# Computed Substitutions at a Nanobody Interface with a Coa1 Family Protein

## Sequences

The target is a cytochrome c oxidase assembly factor Coa1 family protein from *Empedobacter stercoris*; the chain shown may be a single domain of it.

Target sequence: MNRLTSNSDVMKHAMNIINHNPEIRQKLGTDIETDGMYIGNISISNNKGEANITVPIKGTKGTGSAIIVGKKEFDKWIYEKIAVQIDETGEVIQIEKVKE

The binder is a nanobody of 126 residues, and its numbering here simply runs along the chain.

Starting binder sequence: EVQLVESGGGLVQPGGSLRLSCAASGRSISDYNTAWFRQAPGQEREFVAGILSRIDITLYADSVRGRFTNSRDNSKNTLYLQMNSLRAEDTAVYYCAAASPKRIRGFPRAEKYDYWGQGTLVTVSS

Computed backbone of the complex, before any changes:
Amino acid sequence: MNRLTSNSDVMKHAMNIINHNPEIRQKLGTDIETDGMYIGNISISNNKGEANITVPIKGTKGTGSAIIVGKKEFDKWIYEKIAVQIDETGEVIQIEKVKE
Amino acid sequence: EVQLVESGGGLVQPGGSLRLSCAASGRSISDYNTAWFRQAPGQEREFVAGILSRIDITLYADSVRGRFTNSRDNSKNTLYLQMNSLRAEDTAVYYCAAASPKRIRGFPRAEKYDYWGQGTLVTVSS
């Protein structure tokens, strides 16, 4: 069962960040969305949470995989790392200093 | 090309611990995405844990999360799998594997890995 439905906005928020990154948009284009099931872990307990996942993604110009590492504190997700690896080139684009 | 040799398997009681090692030679282990797989009799190889080298994160299968710790020591060119709180269902031949770090799509799938060790048997039994 996908645990991203009611109590987790981690995927939606991370995908929004990815879609607004100019370097990622240059490589994958626009309308970047998930392209399969995530691998890794998303867990939530007592208003705490963690995510350490990778998920395939696609845009209008190409495909890749998103990497999302974060923690949830008091209903707020804080990301330690959001990165994208581009399938065509193997390049990793990291979104540095992702806060709040 | 990289050569991989696992060691550390054995017989252990439920609740016990083992530490597996995967010694690499020929190339640096840091040049690859790496993973541990396991295979029980009559089953396909199952992803256990892996490291995405270019991003330096470790991913675990749900069945082992919290019990197993996957790590590497680049100075010894060796991967380690610390297995705690072992259960009968952890009985399997454990393999280490390596693949190009250029693509992570399909990361937990065994067919994406080009280099494999010979395996080491872990038996969890009373």
């Amino acid at each position: 069962m996908n645990r991203l439905t009611s109590n987790s906005d981690v995927m939606k928020h991370a995908m929004n960040i990815i879609n607004h990154n100019p370097e990622i948009r240059q490589k994958l284009g626009t309308d970047i969305e998930t392209d399969g099931m995530y691998i890794g872990n998303i867990s939530i307990s007592n208003n705490k949470g963690e995510a350490n996942i990778t998920v395939p993604i696609k845009g209008t110009k190409g495909t890749g995989s998103a990497i999302i590492v974060g923690k949830k504190e008091f209903d707020k997700w804080i990301y330690e790392k959001i990165a994208v690896q581009i399938d065509e080139t193997g390049e990793v684009i990291q979104i540095e200093k992702v806060k709040e | 090309e990289v050569q991989l040799v696992e060691s550390g398997g054995g017989l252990v009681q439920p609740g016990g611990s083992l530490r597996l090692s995967c010694a690499a030679s020929g190339r640096s282990i840091s040049d690859y995405n790496t993973a541990w797989f396991r295979q029980a009799p009559g089953q396909e190889r199952e992803f256990v844990a892996g490291i995405l080298s270019r991003i330096d994160i470790t991913l675990y299968a749900d069945s082992v999360r919290g019990r197993f710790t996957n790590s590497r020591d680049n100075s010894k060119n060796t991967l380690y799998l610390q297995m705690n709180s072992l259960r009968a269902e952890d009985t399997a031949v454990y393999y280490c594997a390596a693949a190009s770090p250029k693509r992570i799509r399909g990361f937990p799938r065994a067919e994406k890995y080009d280099y494999w060790g010979q395996g080491t048997l872990v038996t969890v039994s009373s």

Every structure and every outcome below is computed; nothing has been measured in a laboratory.

## The site

The target surface is built mostly from strands. Ile67, Val69 and Val92 give it a greasy character, with the polar residues Asn52, Thr54 and Gln85 close by. Asp35 and Asp87, both in loops, add negative charge, and Ile39 offers another hydrophobic contact.

The starting binder meets this surface with CDR2 and CDR3. In CDR2, Ile55 lies against target Ile67, Lys81 and Val92, while Arg54 hydrogen-bonds through its side chain to the backbone of Gly90. Thr58 uses its own backbone to hydrogen-bond to Asn52. In CDR3, Arg105 forms salt bridges with Asp35 and Asp87, Ile104 sits against Ser65, Ile67 and Gln85, and Pro108 touches Ile39.

## Variants

### I55V

This variant shortens a hydrophobic CDR2 side chain, and predicted affinity increases by a large margin. Val55 keeps its contacts with target Ile67 and Val92 and its backbone hydrogen bond to Lys81, but loses side-chain contact with Lys81. The slightly smaller residue may simply fit better, although the contacts alone do not account for so large a gain. The working design now carries Val55.

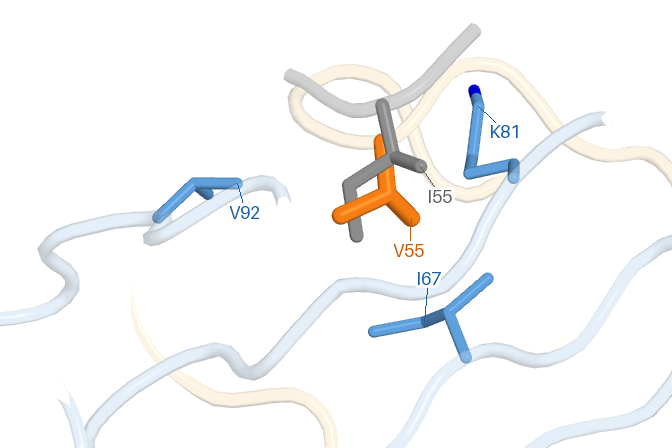
Close-up of I55V, with the old side chain in gray, the new one in orange, and target residues Ile67, Lys81 and Val92 in blue. Each close-up shows one of several predicted models, with close polar atoms joined by dashes; the text counts only contacts that most of the models share.

### R54L, R103P and I104V

The next variant changes one CDR2 residue and two in CDR3, and it comes out far behind the working design in the prediction. Leu54 cannot replace the side-chain hydrogen bond from Arg54 to the Gly90 backbone. Val104 keeps only a slight contact with Ser65, where Ile104 also reaches Thr54, Ile67 and Gln85. Pro103 still touches Asp87. Elsewhere, Pro101 loses its backbone hydrogen bond to Gln85. Lost polar and hydrophobic contacts probably both contribute, but the three substitutions cannot be separated.

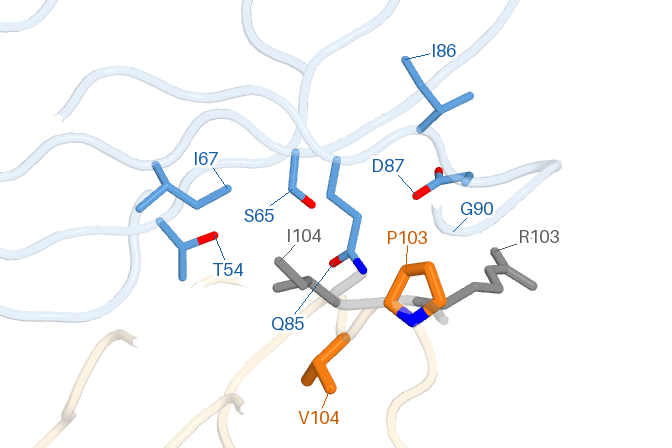
Close-up of I104V and R103P, with target residues including Thr54, Ser65, Ile67, Gln85 and Asp87.

### T58S and L59F

Here two neighboring CDR2 residues change, and predicted affinity stays about the same. Ser58 preserves the backbone hydrogen bond to target Asn52. Phe59 spreads from Asn52 onto Ile39, Gly40, Ile53 and Thr54, as might be expected of a larger aromatic side chain. Against that, Val55 loses its backbone hydrogen bond to Lys81 and Ile57 moves from Ile67 to Val69, so the new contacts may be offset. The working design is unchanged.

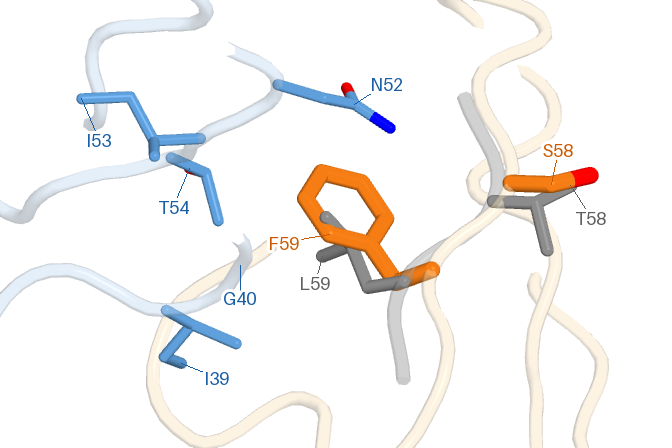
Close-up of L59F and T58S, with target residues Ile39, Gly40, Asn52, Ile53 and Thr54.

### T58S

Tested alone, the serine substitution gives no appreciable predicted gain or loss. Ser58 makes the same backbone hydrogen bond to target Asn52 as Thr58 does. Because that bond does not depend on the side chain, a small change there probably matters little. Arg105 loses some contact with Asp87 but keeps its salt bridge. Thr58 stays in the working design.

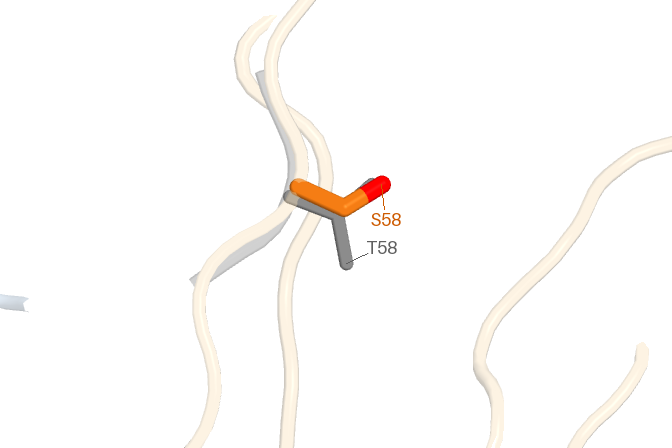
Close-up of T58S, where no target residue is close enough to be drawn.

### T58N

Asparagine at the same position also leaves predicted affinity about where it was. The backbone hydrogen bond to target Asn52 persists, and the larger polar side chain adds no listed contact. This fits the same inference: the backbone, more than the side chain, seems to serve the interface here. The substitution is not carried forward.

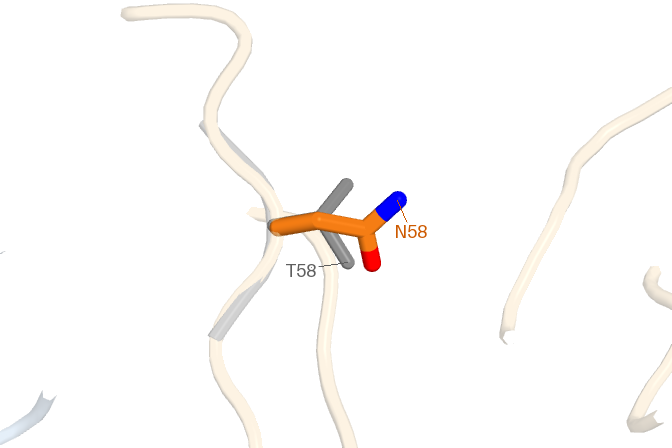
Close-up of T58N, where no target residue is close enough to be drawn.

### K102D

This CDR3 substitution reverses a charge, yet the variant comes out level with the working design in the prediction. Lys102 hydrogen-bonds to target Gln85 through its backbone, and Asp102 does the same. That shared bond may explain why the change of side chain has so little effect. Arg105 again gives up some contact with Asp87 while retaining the salt bridge. Lys102 remains.

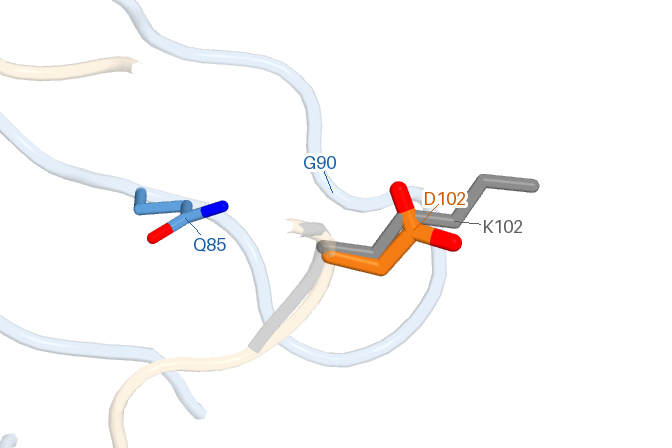
Close-up of K102D, with target residues Gln85 and Gly90.

### L52V

Shortening Leu52 in CDR2 brings a large predicted loss. Leu52 makes only a light contact with target Thr54, and Val52 makes no lasting contact at all. Val55, in turn, loses its contact with Val92. The shorter side chain may leave this part of CDR2 less well supported, though the modest change in contacts does not fully explain the size of the drop. Leu52 is retained.

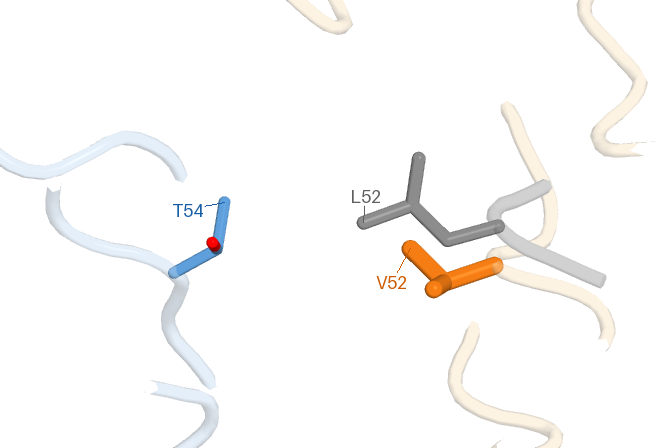
Close-up of L52V, with target residue Thr54.

### V55L

Leucine replaces valine at position 55, and predicted affinity decreases sharply. Val55 rests against target Ile67 and Val92 and hydrogen-bonds through its backbone to Lys81. For the leucine variant, the model gives no reliable placement, so its contacts cannot be compared. Leucine is just as hydrophobic but larger, which suggests that size is limited here. Val55 stays.

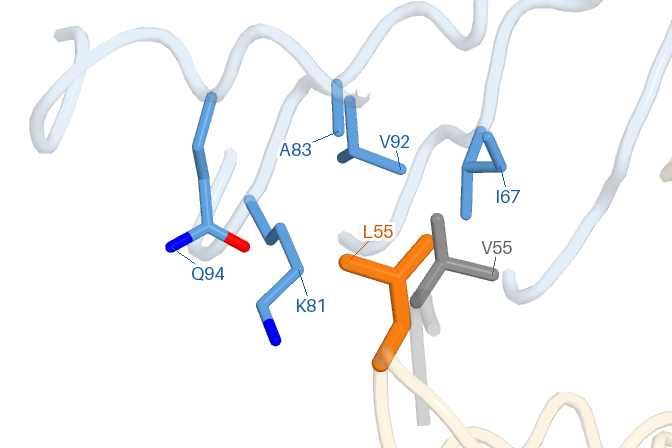
Close-up of V55L, with target residues including Ile67, Lys81 and Val92.

### R103G

Removing the Arg103 side chain from CDR3 puts the variant behind the working design in the prediction. Arg103 lies against target Asp87, whereas Gly103 has only a faint contact with Gln85. Losing a positive charge beside an acidic residue is a plausible reason. The working design keeps Arg103.

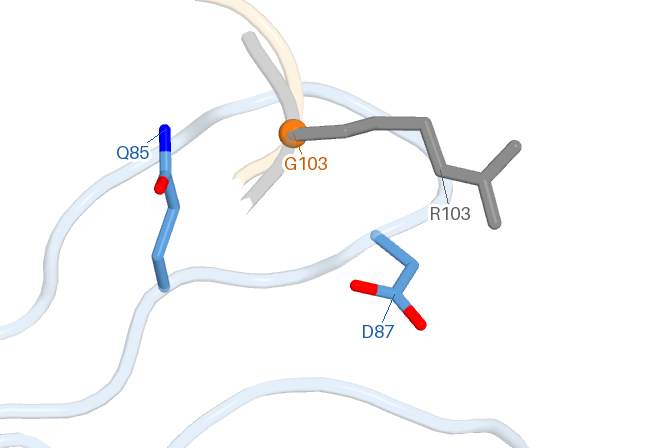
Close-up of R103G, with target residues Gln85 and Asp87.

### R54T, D56A and K102Y

With two CDR2 substitutions and one in CDR3, this variant shows a predicted loss. Thr54 lacks the hydrogen bond that the Arg54 side chain makes to the Gly90 backbone, and only grazes Gln85 and Val92. Ala56 gives up a slight contact with Lys81. Tyr102 gains contact with Gly90 but loses the backbone hydrogen bond to Gln85. The missing polar contacts may outweigh the new one, but no single substitution can be blamed. None is adopted.

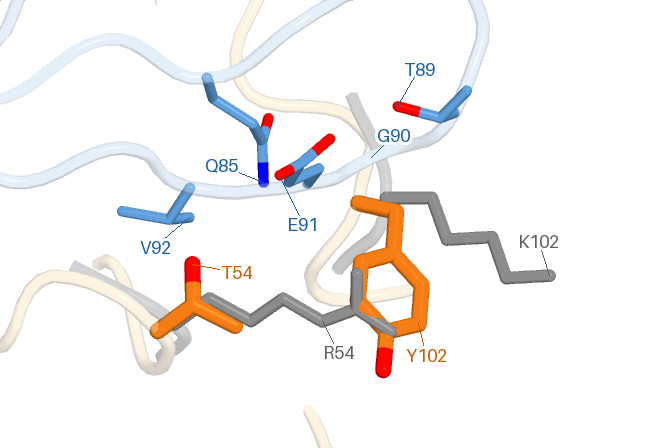
Close-up of K102Y and R54T, with target residues including Gln85, Gly90 and Val92.

### V55I, D56E and R103L

This variant restores isoleucine at position 55 and alters two other residues, and its predicted affinity falls a long way. Ile55 keeps the contacts with target Ile67 and Val92 and the backbone hydrogen bond to Lys81. Glu56 loses a slight contact with Lys81, while Leu103 still touches Asp87 but without arginine's positive charge. The return of the bulkier Ile55 may contribute, in line with the earlier I55V result, but the three effects remain mixed. The working design stands.

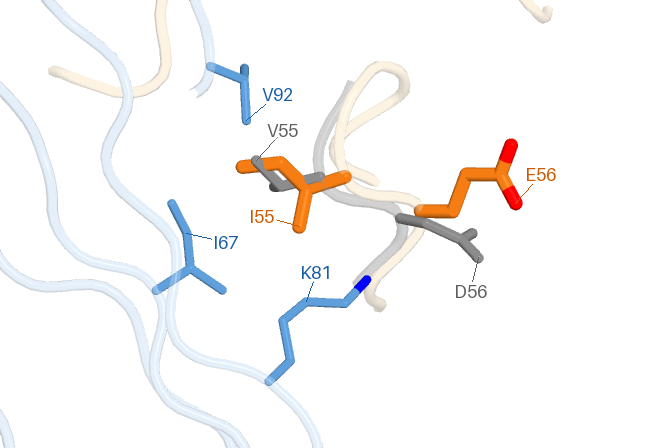
Close-up of V55I and D56E, with target residues Ile67, Lys81 and Val92.

### R105P

Proline in place of Arg105 produces a large predicted loss. In the working design, Arg105 forms salt bridges with target Asp35 and Asp87, and its side chain hydrogen-bonds to the backbone of Ile57 and Gly64. Proline can supply neither the charge nor those side-chain bonds, which probably explains the fall. The variant has no dependable modeled placement of its own. Arg105 is kept.

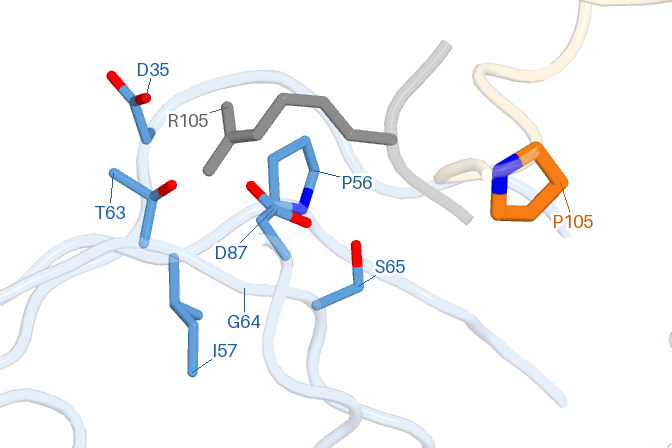
Close-up of R105P, laid onto the earlier design's pose, with target residues including Asp35, Ile57, Gly64 and Asp87.

### I29L and P108V

One substitution in CDR1 and one in CDR3 together give a predicted gain. Residue 29 has no steady target contact before or after. Val108 touches target Ile39 just as Pro108 does, and neighboring Phe107 now reaches Ile39 and Thr54. The added hydrophobic contact may help, although the two substitutions are not tested apart. Leu29 and Val108 both enter the working design.

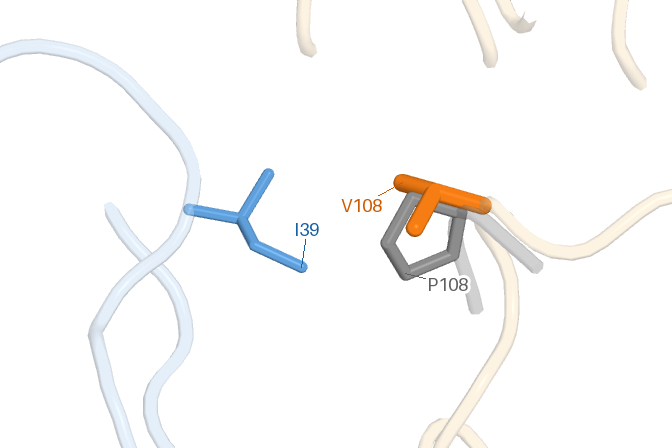
Close-up of P108V, with target residue Ile39.

### I57D, T58P and F107L

This triple variant comes out far behind in the prediction. Beforehand, Ile57 sits against target Ile67, Thr58 makes its backbone hydrogen bond to Asn52, and Phe107 touches Ile39 and Thr54. None of the replacements has a trustworthy modeled position. Placing a charged aspartate where isoleucine meets a hydrophobic residue is a likely problem, but the shares of the three cannot be told apart. All are set aside.

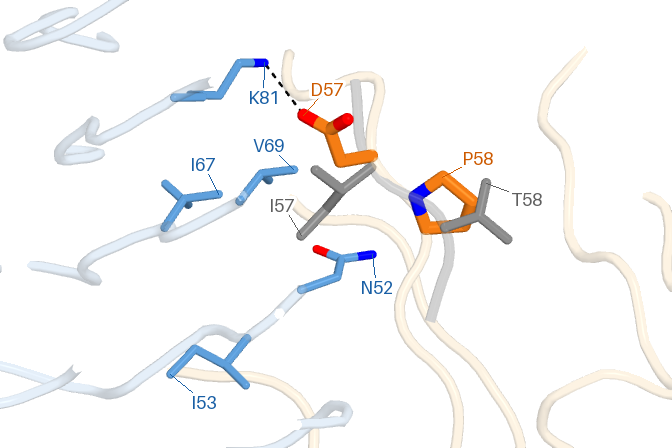
Close-up of I57D and T58P, with target residues Asn52, Ile53, Ile67, Val69 and Lys81.

### L52I, V108D and D114A

Three substitutions arrive together, and predicted affinity increases. Ile52 makes a firmer contact with target Thr54 than Leu52 did, and Asp108 still touches Ile39. Residue 114 has no steady contact in either form. Ile57 also reaches Val69, and Asp62 gains a hydrogen bond to Asn41, while Val55 loses its backbone bond to Lys81. The gains may outweigh the losses, but the credit cannot be divided. The working design now includes Ile52, Asp108 and Ala114.

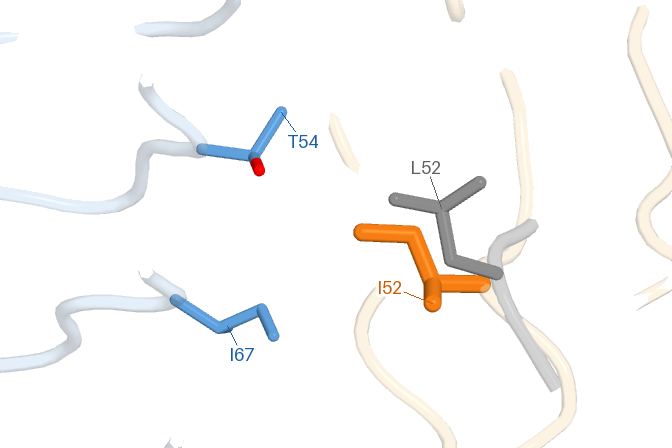
Close-up of L52I, with target residues Thr54 and Ile67.

### F107G

Stripping the aromatic side chain from position 107 leads to a large predicted loss. Phe107 has only a light contact with target Ile39 in the working design, and the glycine variant cannot be placed with confidence. That one contact seems too small to explain the result; glycine's added flexibility in CDR3 may matter too. Phe107 remains.

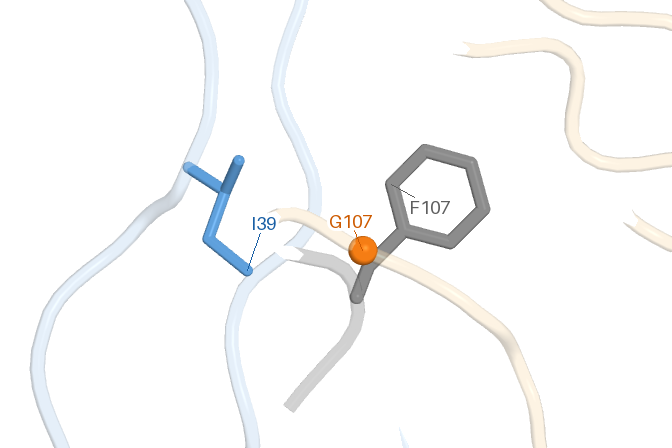
Close-up of F107G, laid onto the earlier design's pose, with target residue Ile39.

### V55S, L59Y and K102G

The last variant alters two CDR2 residues and one in CDR3, and it falls far behind in the prediction. Val55 lies against target Ile67 and Lys81, Leu59 against Asn52, Ile53 and Thr54, and Lys102 has slight contacts around Gln85. The replacements lack a reliable modeled placement. Polar Ser55 is probably a poor match for Ile67, but the combination hides each residue's share.

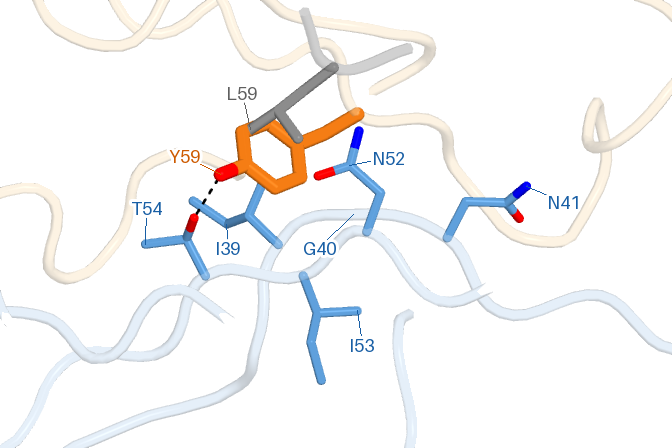
Close-up of L59Y, with target residues including Ile39, Asn52, Ile53 and Thr54.

## The final design

The best design overall is the one reached with L52I, V108D and D114A. Relative to the start it carries I29L, L52I, I55V, P108D and D114A, and its predicted affinity is far higher.

Final binder sequence: EVQLVESGGGLVQPGGSLRLSCAASGRSLSDYNTAWFRQAPGQEREFVAGIISRVDITLYADSVRGRFTNSRDNSKNTLYLQMNSLRAEDTAVYYCAAASPKRIRGFDRAEKYAYWGQGTLVTVSS

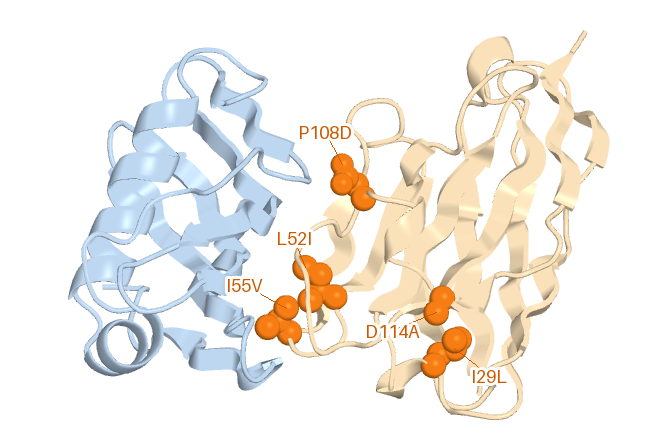
The whole final complex, with the target in pale blue, the binder in pale orange, and the side chains that differ from the start as orange spheres.

## What this target wants from a binder

The predictions favor a compact hydrophobic CDR2 against target Ile67 and its neighbors. Position 55 has the clearest preference: valine comes out ahead of both isoleucine and leucine in single substitutions, and serine appears only in a losing combination. Position 52 disfavors valine, while isoleucine belongs to a winning combination. Ile57 is best left hydrophobic, though aspartate there was tested only alongside other changes.

Positive charge suits the CDR3 residues facing the acidic loops. Arg105, which bridges Asp35 and Asp87, should not become proline, and Arg103 is preferred over glycine beside Asp87. Keeping Arg54 for its bond to the Gly90 backbone also looks wise, since both variants without it lose, each with other changes present.

Some positions are more forgiving. At 58, serine and asparagine are tolerated, probably because the backbone makes the contact; proline appears only in a failed combination. Aspartate is likewise tolerated at 102. Position 59 accepts phenylalanine when paired with Ser58, but tyrosine remains unresolved. Phe107 should not be cut back to glycine. Near Ile39, both valine and aspartate at 108 occur in improved variants, so the preference there is still open.